Edits to a minibinder against a bacterial deaminase/reductase

The target is diaminohydroxyphosphoribosylaminopyrimidine deaminase / 5-amino-6-(5-phosphoribosylamino)uracil reductase from Pseudomonadota, possibly a single domain of it.

Target sequence: MSFRPSRRRDRRMMGRAHSLARLNHGLTGINPSVGCIILDSDGHVVGAGVTGLGGRPHAEEVALDEAGAAARGGTAYVTLEPCRERSQGGKSCSVKLLEAGIARVVCAIDDPHPVANGGIRALRDAGIEVRIGLGQRESRRLYRKFFASLL

Starting binder sequence: EADYYDRINSRRFLDFLFKIFIQYYKSYAKEMYKNKSDPDEALDILERLIKKYIDIVELLEEDEED

Predicted structure:
């Protein structure tokens, strides 16, 4: 059985997304430091982002802004489930991914918080392919305090 | 068995990483000046940011060897 390039690519891109997340870890206030990488439909990196210092902007927003129209038909790698809702009435990251035309999302771990969870379901309901669990051990380690805290 | 996409994507990722690091380094320095933070604490945080950046660059070189 030969190695499948898309699985190798997924592992490499998620590892790089985690490296971005680690860059700002501990510097994003109450929000977790998330990493995001976007490939275009040809498999080229066209966007990358990490949660901003102090917790904003979200990694997905940064990466999508960089990718622009090149995100259409692409793949997004995120280290934590994209949020479903925004408390301030702006578009959620899951909605932004959908509107950008992302065809596939690879997510390391779901978010157990009630306000944020459901983003994976929303993406799937919209017809986006979602793979979850790749890099889950690293995200669980990285977000241990965030997941333990509903404070 | 280096993949065409792997080599191009390593370069593209490095370009984004450098842009991200410079942007956040500058933003952090501005906040520290504005808030008149303890200089020793500021240096510790800055050193950690630089270390994290170096670690990412080294991981990219390891990926290239595969």
């Amino acid at each position: 059985m030969s190695f499948r390039p898309s699985r190798r690519r997924d592992r490499r891109m998620m590892g790089r997304a985690h490296s971005l997340a680690r860059l700002n870890h501990g510097l994003t206030g109450i929000n977790p430091s998330v990493g995001c990488i976007i490939l275009d439909s040809d498999g080229h990196v066209v966007g990358a982002g990490v949660t901003g210092l102090g917790g904003r902007p979200h990694a997905e927003e940064v990466a999508l802004d960089e990718a622009g129209a090149a995100a259409r038909g692409g793949t997004a790698y995120v280290t934590l489930e994209p949020c479903r809702e925004r408390s301030q009435g702006g578009k959620s990251c899951s909605v932004k991914l959908l509107e950008a035309g992302i065809a596939r999302v690879v997510c390391a771990i779901d978010d157990p918080h009630p306000v944020a969870n459901g983003g994976i379901r929303a993406l799937r309901d919209a017809g986006i392919e979602v793979r979850i669990g790749l890099g889950q051990r690293e995200s669980r380690r990285l977000y241990r305090k965030f997941f333990a805290s509903l404070l | 068995e280096a993949d065409y996409y792997d080599r191009i994507n390593s370069r593209r990722f490095l370009d984004f990483l450098f842009k991200i690091f410079i942007q956040y380094y500058k933003s952090y320095a501005k906040e520290m000046y504005k808030n008149k933070s303890d200089p020793d604490e500021a240096l510790d945080i800055l050193e950690r940011l630089i270390k994290k950046y170096i670690d990412i660059v080294e991981l990219l070189e390891e990926d290239e060897e595969d």

All structures and changes in binding described here come from prediction, and none from measurement.

Step 1. Proline in place of the binder's Glu64 leaves predicted binding about the same. Neither residue keeps a steady contact with the target. Proline disrupts helices, but this close to the end of the chain there is probably little to disturb. The starting design remains the parent.

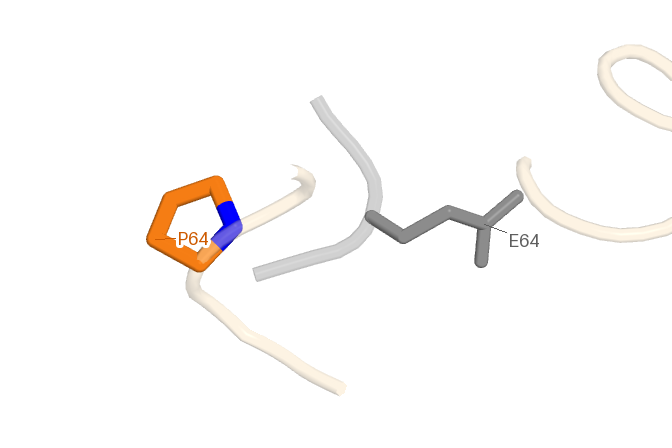
Proline in place of Glu64, with the old binder laid onto the new pose and no target residue near enough to draw; close-ups show old side chains gray, new ones orange and target residues blue. Dashes in these pictures mark polar contacts in a single prediction; the text goes by what most predictions agree on, which may be fewer bonds.

Step 2. Valine in place of Arg12, together with methionine in place of Ile56, is predicted to impair binding. In the parent's first helix, Arg12 lies against target His44 and Val45 and hydrogen-bonds to the Val45 backbone, which a valine side chain cannot do. Ile56, in the second helix, touches target Ser19. The variant cannot be placed reliably, so neither edit can be singled out, and both are dropped.

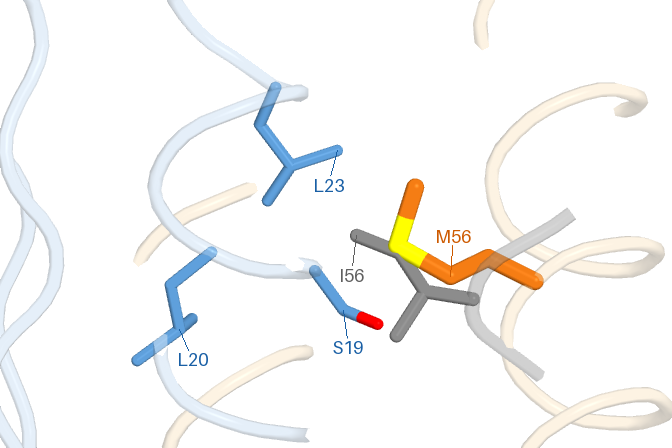
Methionine in place of Ile56, with target Ser19, Leu20 and Leu23.

Step 3. With lysine in place of Tyr53, predicted binding is weaker. The tyrosine only grazes target Leu23, and the variant's position is uncertain, so the contacts offer little explanation. A charge may be unwelcome beside that leucine. Tyr53 stays.

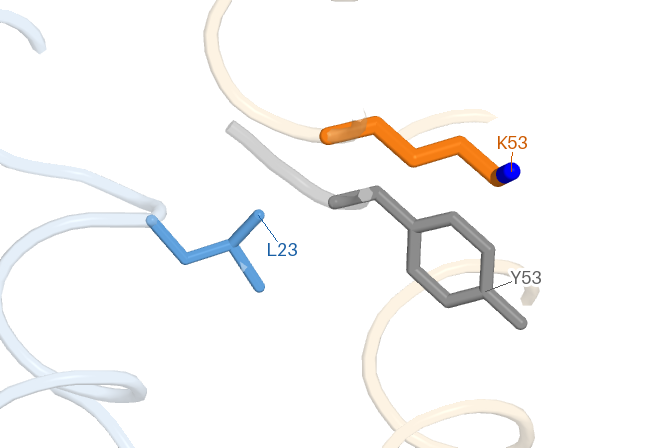
Lysine in place of Tyr53, with target Leu23.

Step 4. Isoleucine in place of Lys52 and methionine in place of Leu60 give weaker predicted binding. Lys52 hydrogen-bonds to the backbone of target Arg22 and His25 and rests on Leu23, while Leu60 leans on target Arg16. No dependable pose emerges. Isoleucine's inability to donate those bonds is a plausible cause, though the methionine may contribute. The parent is unchanged.

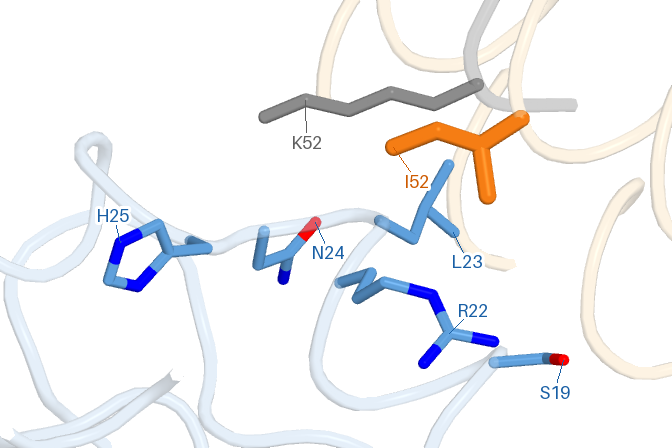
Isoleucine in place of Lys52, laid onto the parent's pose, with target Ser19, Arg22, Leu23, Asn24 and His25.

Step 5. Phenylalanine in place of Asn9, paired with arginine in place of Lys52, is predicted to impair binding. Asn9 fits against target His44 and Val45 and hydrogen-bonds to the backbone of Gly43 and Val45. Phenylalanine is bulkier and has no polar group, whereas arginine can still donate hydrogen bonds. The variant has no reliable placement, and the pair is set aside.

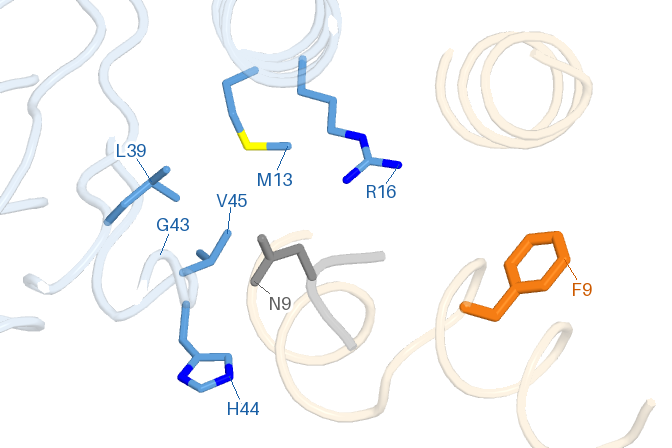
Phenylalanine in place of Asn9, laid onto the parent's pose, with target Met13, Arg16, Leu39, Gly43, His44 and Val45.

Step 6. Arginine in place of Lys52, now alone, is predicted to improve binding greatly. It keeps the lysine's contacts and adds a hydrogen bond to the backbone of target Leu23, although binder Tyr5 loses touch with target Arg9. The broad guanidinium group probably suits the backbone carbonyls where this target helix ends. The result also implicates Phe9 in step 5. Arg52 enters the parent.

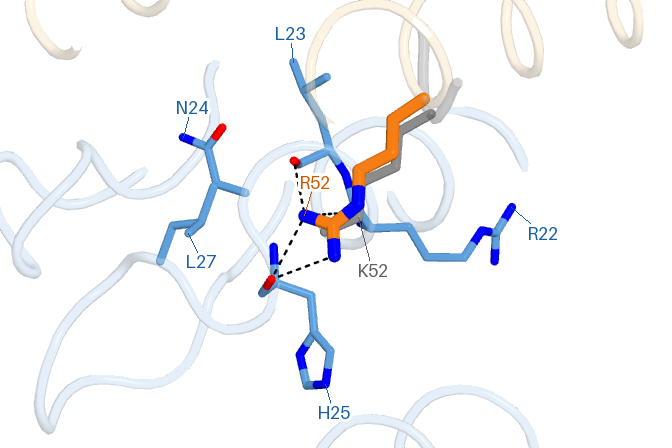
Arginine in place of Lys52, with target Arg22, Leu23, Asn24, His25 and Leu27.

Step 7. Aspartate in place of Ala2 makes no real difference to predicted binding. The alanine just brushes target Arg8, and the aspartate forms no lasting contact despite its complementary charge. Binder Tyr5 regains target Arg9 without evident benefit. Ala2 stays.

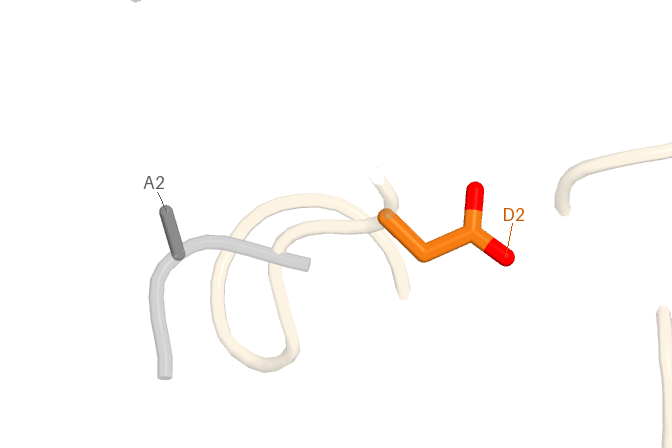
Aspartate in place of Ala2, with the old binder laid onto the new pose and no target residue near enough to draw.

Step 8. Predicted binding is stronger with leucine in place of Ile20 and glutamate in place of Leu59. The new leucine covers target Ala48 and Gly49, as isoleucine did. Where Leu59 hardly reached target Ser19, glutamate hydrogen-bonds to it and forms a salt bridge with target Arg22. Binder Ile56 also gains contact with target Leu23. The polar contacts are an attractive explanation, but neither edit is tested alone. Both carry forward.

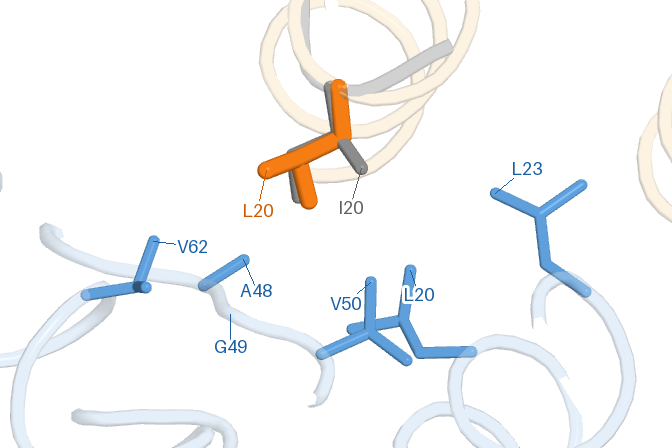
Leucine in place of Ile20, with target Leu20, Leu23, Ala48, Gly49, Val50 and Val62.

Step 9. Tyrosines in place of binder Arg12 and Ile56 are predicted to impair binding severely. The edits remove the arginine that bonds to the target Val45 backbone and put a large ring where isoleucine meets target Ser19 and Leu23. The variant's pose is unreliable. As in step 2, either position or both could be responsible, and the parent stands.

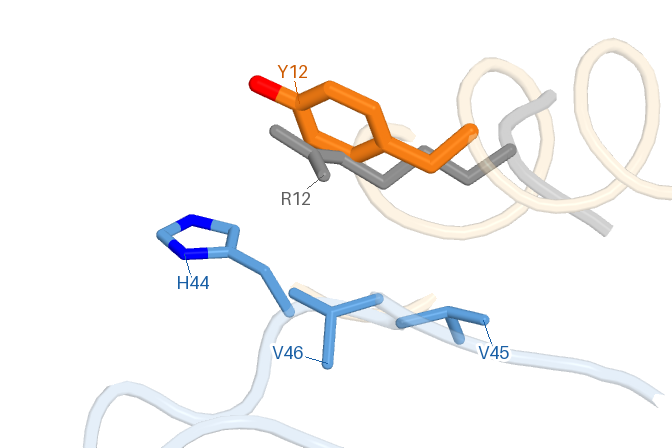
Tyrosine in place of binder Arg12, with target His44, Val45 and Val46.

Step 10. Serine in place of Tyr24 makes predicted binding stronger. The tyrosine lay against target Val50 and Gly52 and hydrogen-bonded to the Val50 backbone; serine bonds to target Asn24 instead. Binder Leu20 now reaches the target's Leu20 and Val50, and binder Phe21 meets target Leu23. Removing the ring may let the first helix settle closer to these hydrophobic residues. Ser24 joins the parent.

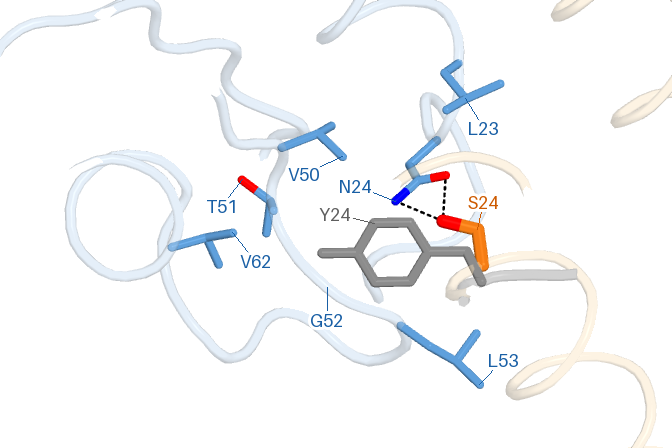
Serine in place of Tyr24, with target Leu23, Asn24, Val50, Thr51, Gly52, Leu53 and Val62.

Step 11. With valine in place of Glu64, predicted binding is essentially unchanged. Like glutamate and proline, valine finds no steady partner on the target, which suggests that this position contributes little. Glu64 stays.

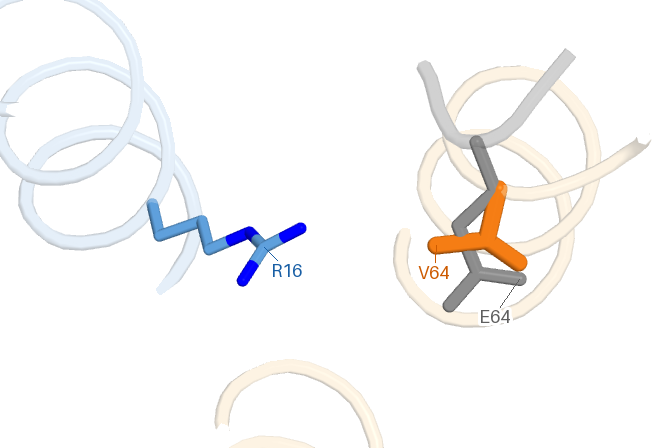
Valine in place of Glu64, with target Arg16.

Step 12. Leucine in place of Ile56 is predicted to impair binding. Both isomers touch target Ser19 and Leu23, but binder Leu60, one helical turn along, loses contact with target Arg16. Isoleucine's branching near the backbone may seat the helix better, which would also fit the losses in the pairs containing methionine or tyrosine here. Ile56 is retained.

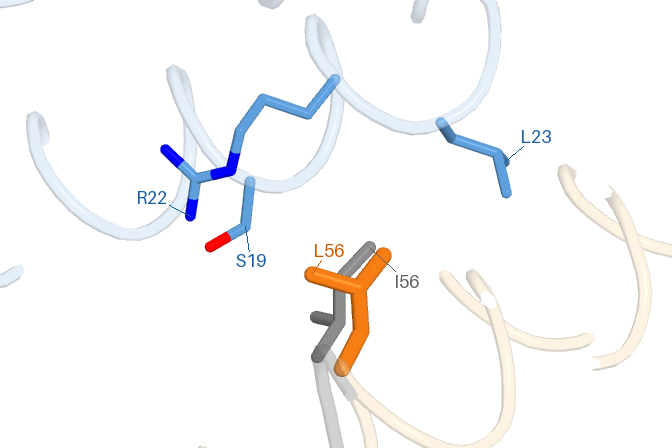
Leucine in place of Ile56, with target Ser19, Arg22 and Leu23.

Step 13. Glutamate in place of Asp6 has little effect on predicted binding. Aspartate forms salt bridges with target Arg9 and Arg12. The longer glutamate lies along that Arg12 and pairs with it and target Arg16, while binder Asn9 picks up target Met13. Exchanging one arginine partner for another appears to be an even trade. Asp6 stays.

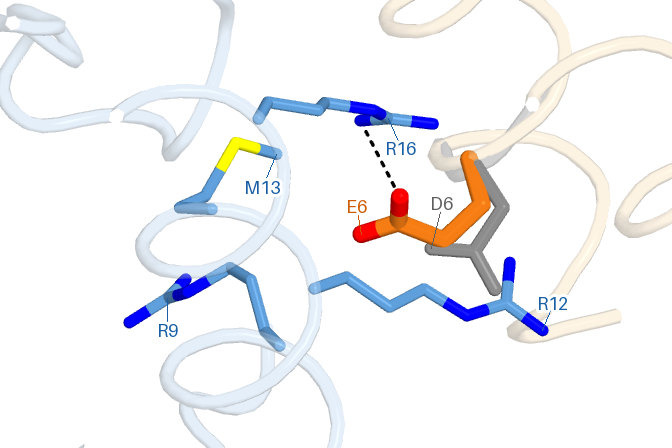
Glutamate in place of Asp6, with target Arg9, Arg12, Met13 and Arg16.

Step 14. Valine in place of Leu60 is predicted to improve binding. It still rests against target Arg16, which gains a salt bridge with binder Asp63 and loses its hydrogen bond with binder Ser10. Binder Asp6 also pairs with target Arg8. The shorter side chain may leave Arg16 room to approach Asp63. Val60 passes into the parent.

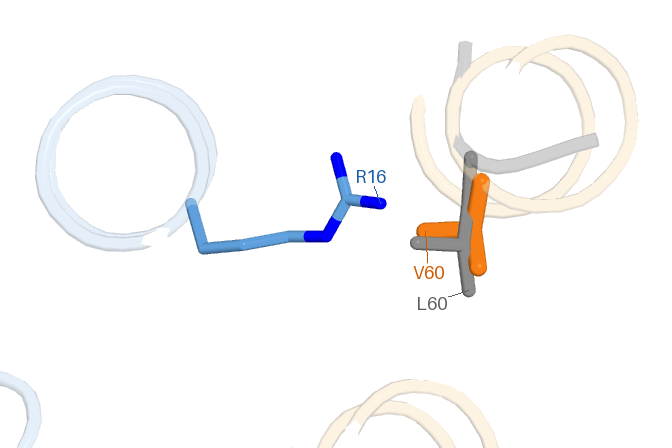
Valine in place of Leu60, with target Arg16.

Step 15. Glutamate in place of Asp6 and leucine in place of Phe16 leave predicted binding roughly level. Glutamate keeps the salt bridge to target Arg12 but loses the one to target Arg8. Leucine still touches target Gly47, Ala48 and Glu66, but falls short of Val45 and Val46, which the ring covered. The smaller footprint seems tolerated in this pair. Neither edit is kept.

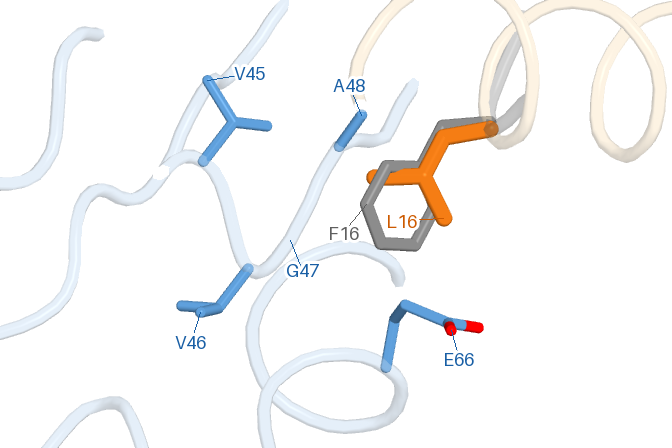
Leucine in place of Phe16, with target Val45, Val46, Gly47, Ala48 and Glu66.

Step 16. Glutamate in place of Asp6, alone on the current parent, yields about the same predicted binding. Both acids pair with target Arg8 and Arg12, though only aspartate also nestles against the latter. Charge probably matters more than length here, and the result suggests that Leu16 cost little in step 15. The parent is unchanged.

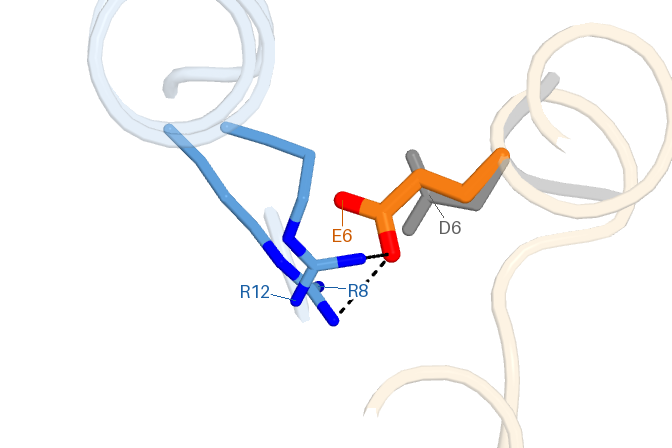
Glutamate in place of Asp6, with target Arg8 and Arg12.

The best design is the one from step 14, carrying Leu20, Ser24, Arg52, Glu59 and Val60. Its predicted binding is far stronger than that of the starting binder, and its interface is modelled with confidence.

Final binder sequence: EADYYDRINSRRFLDFLFKLFIQSYKSYAKEMYKNKSDPDEALDILERLIKRYIDIVEEVEEDEED

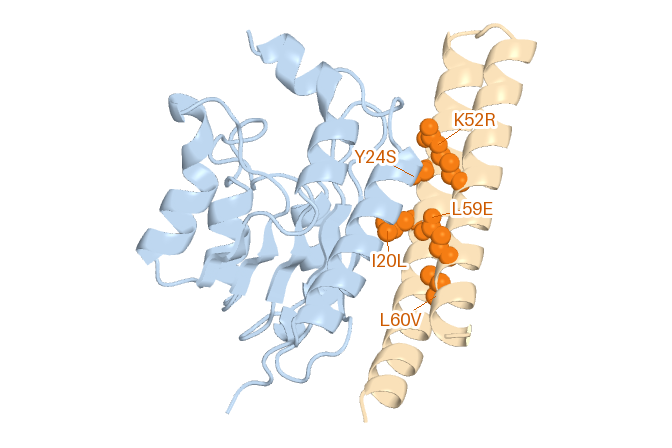
The final complex, with the target pale blue, the binder pale orange and side chains that differ from the start as orange spheres.

Along the binder's first helix, the predictions favor hydrogen-bonding side chains, Asn9 and Arg12, facing the target backbone around Gly43 to Val45, though neither was edited alone. Hydrophobic Phe13, Phe16, Leu20 and Phe21 cover the target's strands and its Leu20 and Leu23, and leucine appears acceptable at binder position 16. A small polar residue at 24 meets target Asn24, and either acid at 6 serves the nearby target arginines.

On the second helix, the clearest preference is arginine at 52, bonding to the backbone of target Arg22, Leu23 and His25. The predictions also favor isoleucine at 56 against target Ser19 and Leu23, and compact valine at 60 beside target Arg16. Glu59 and Asp63 complement target Arg22 and Arg16, although their separate contributions are untested.

The predictions argue against phenylalanine at binder position 9, tyrosine at 24, lysine at 53 and leucine at 56. Pairs that replace Arg12 or put isoleucine at 52 also fare worse. Edits at positions 2 and 64, near the binder's ends, bring no predicted gain.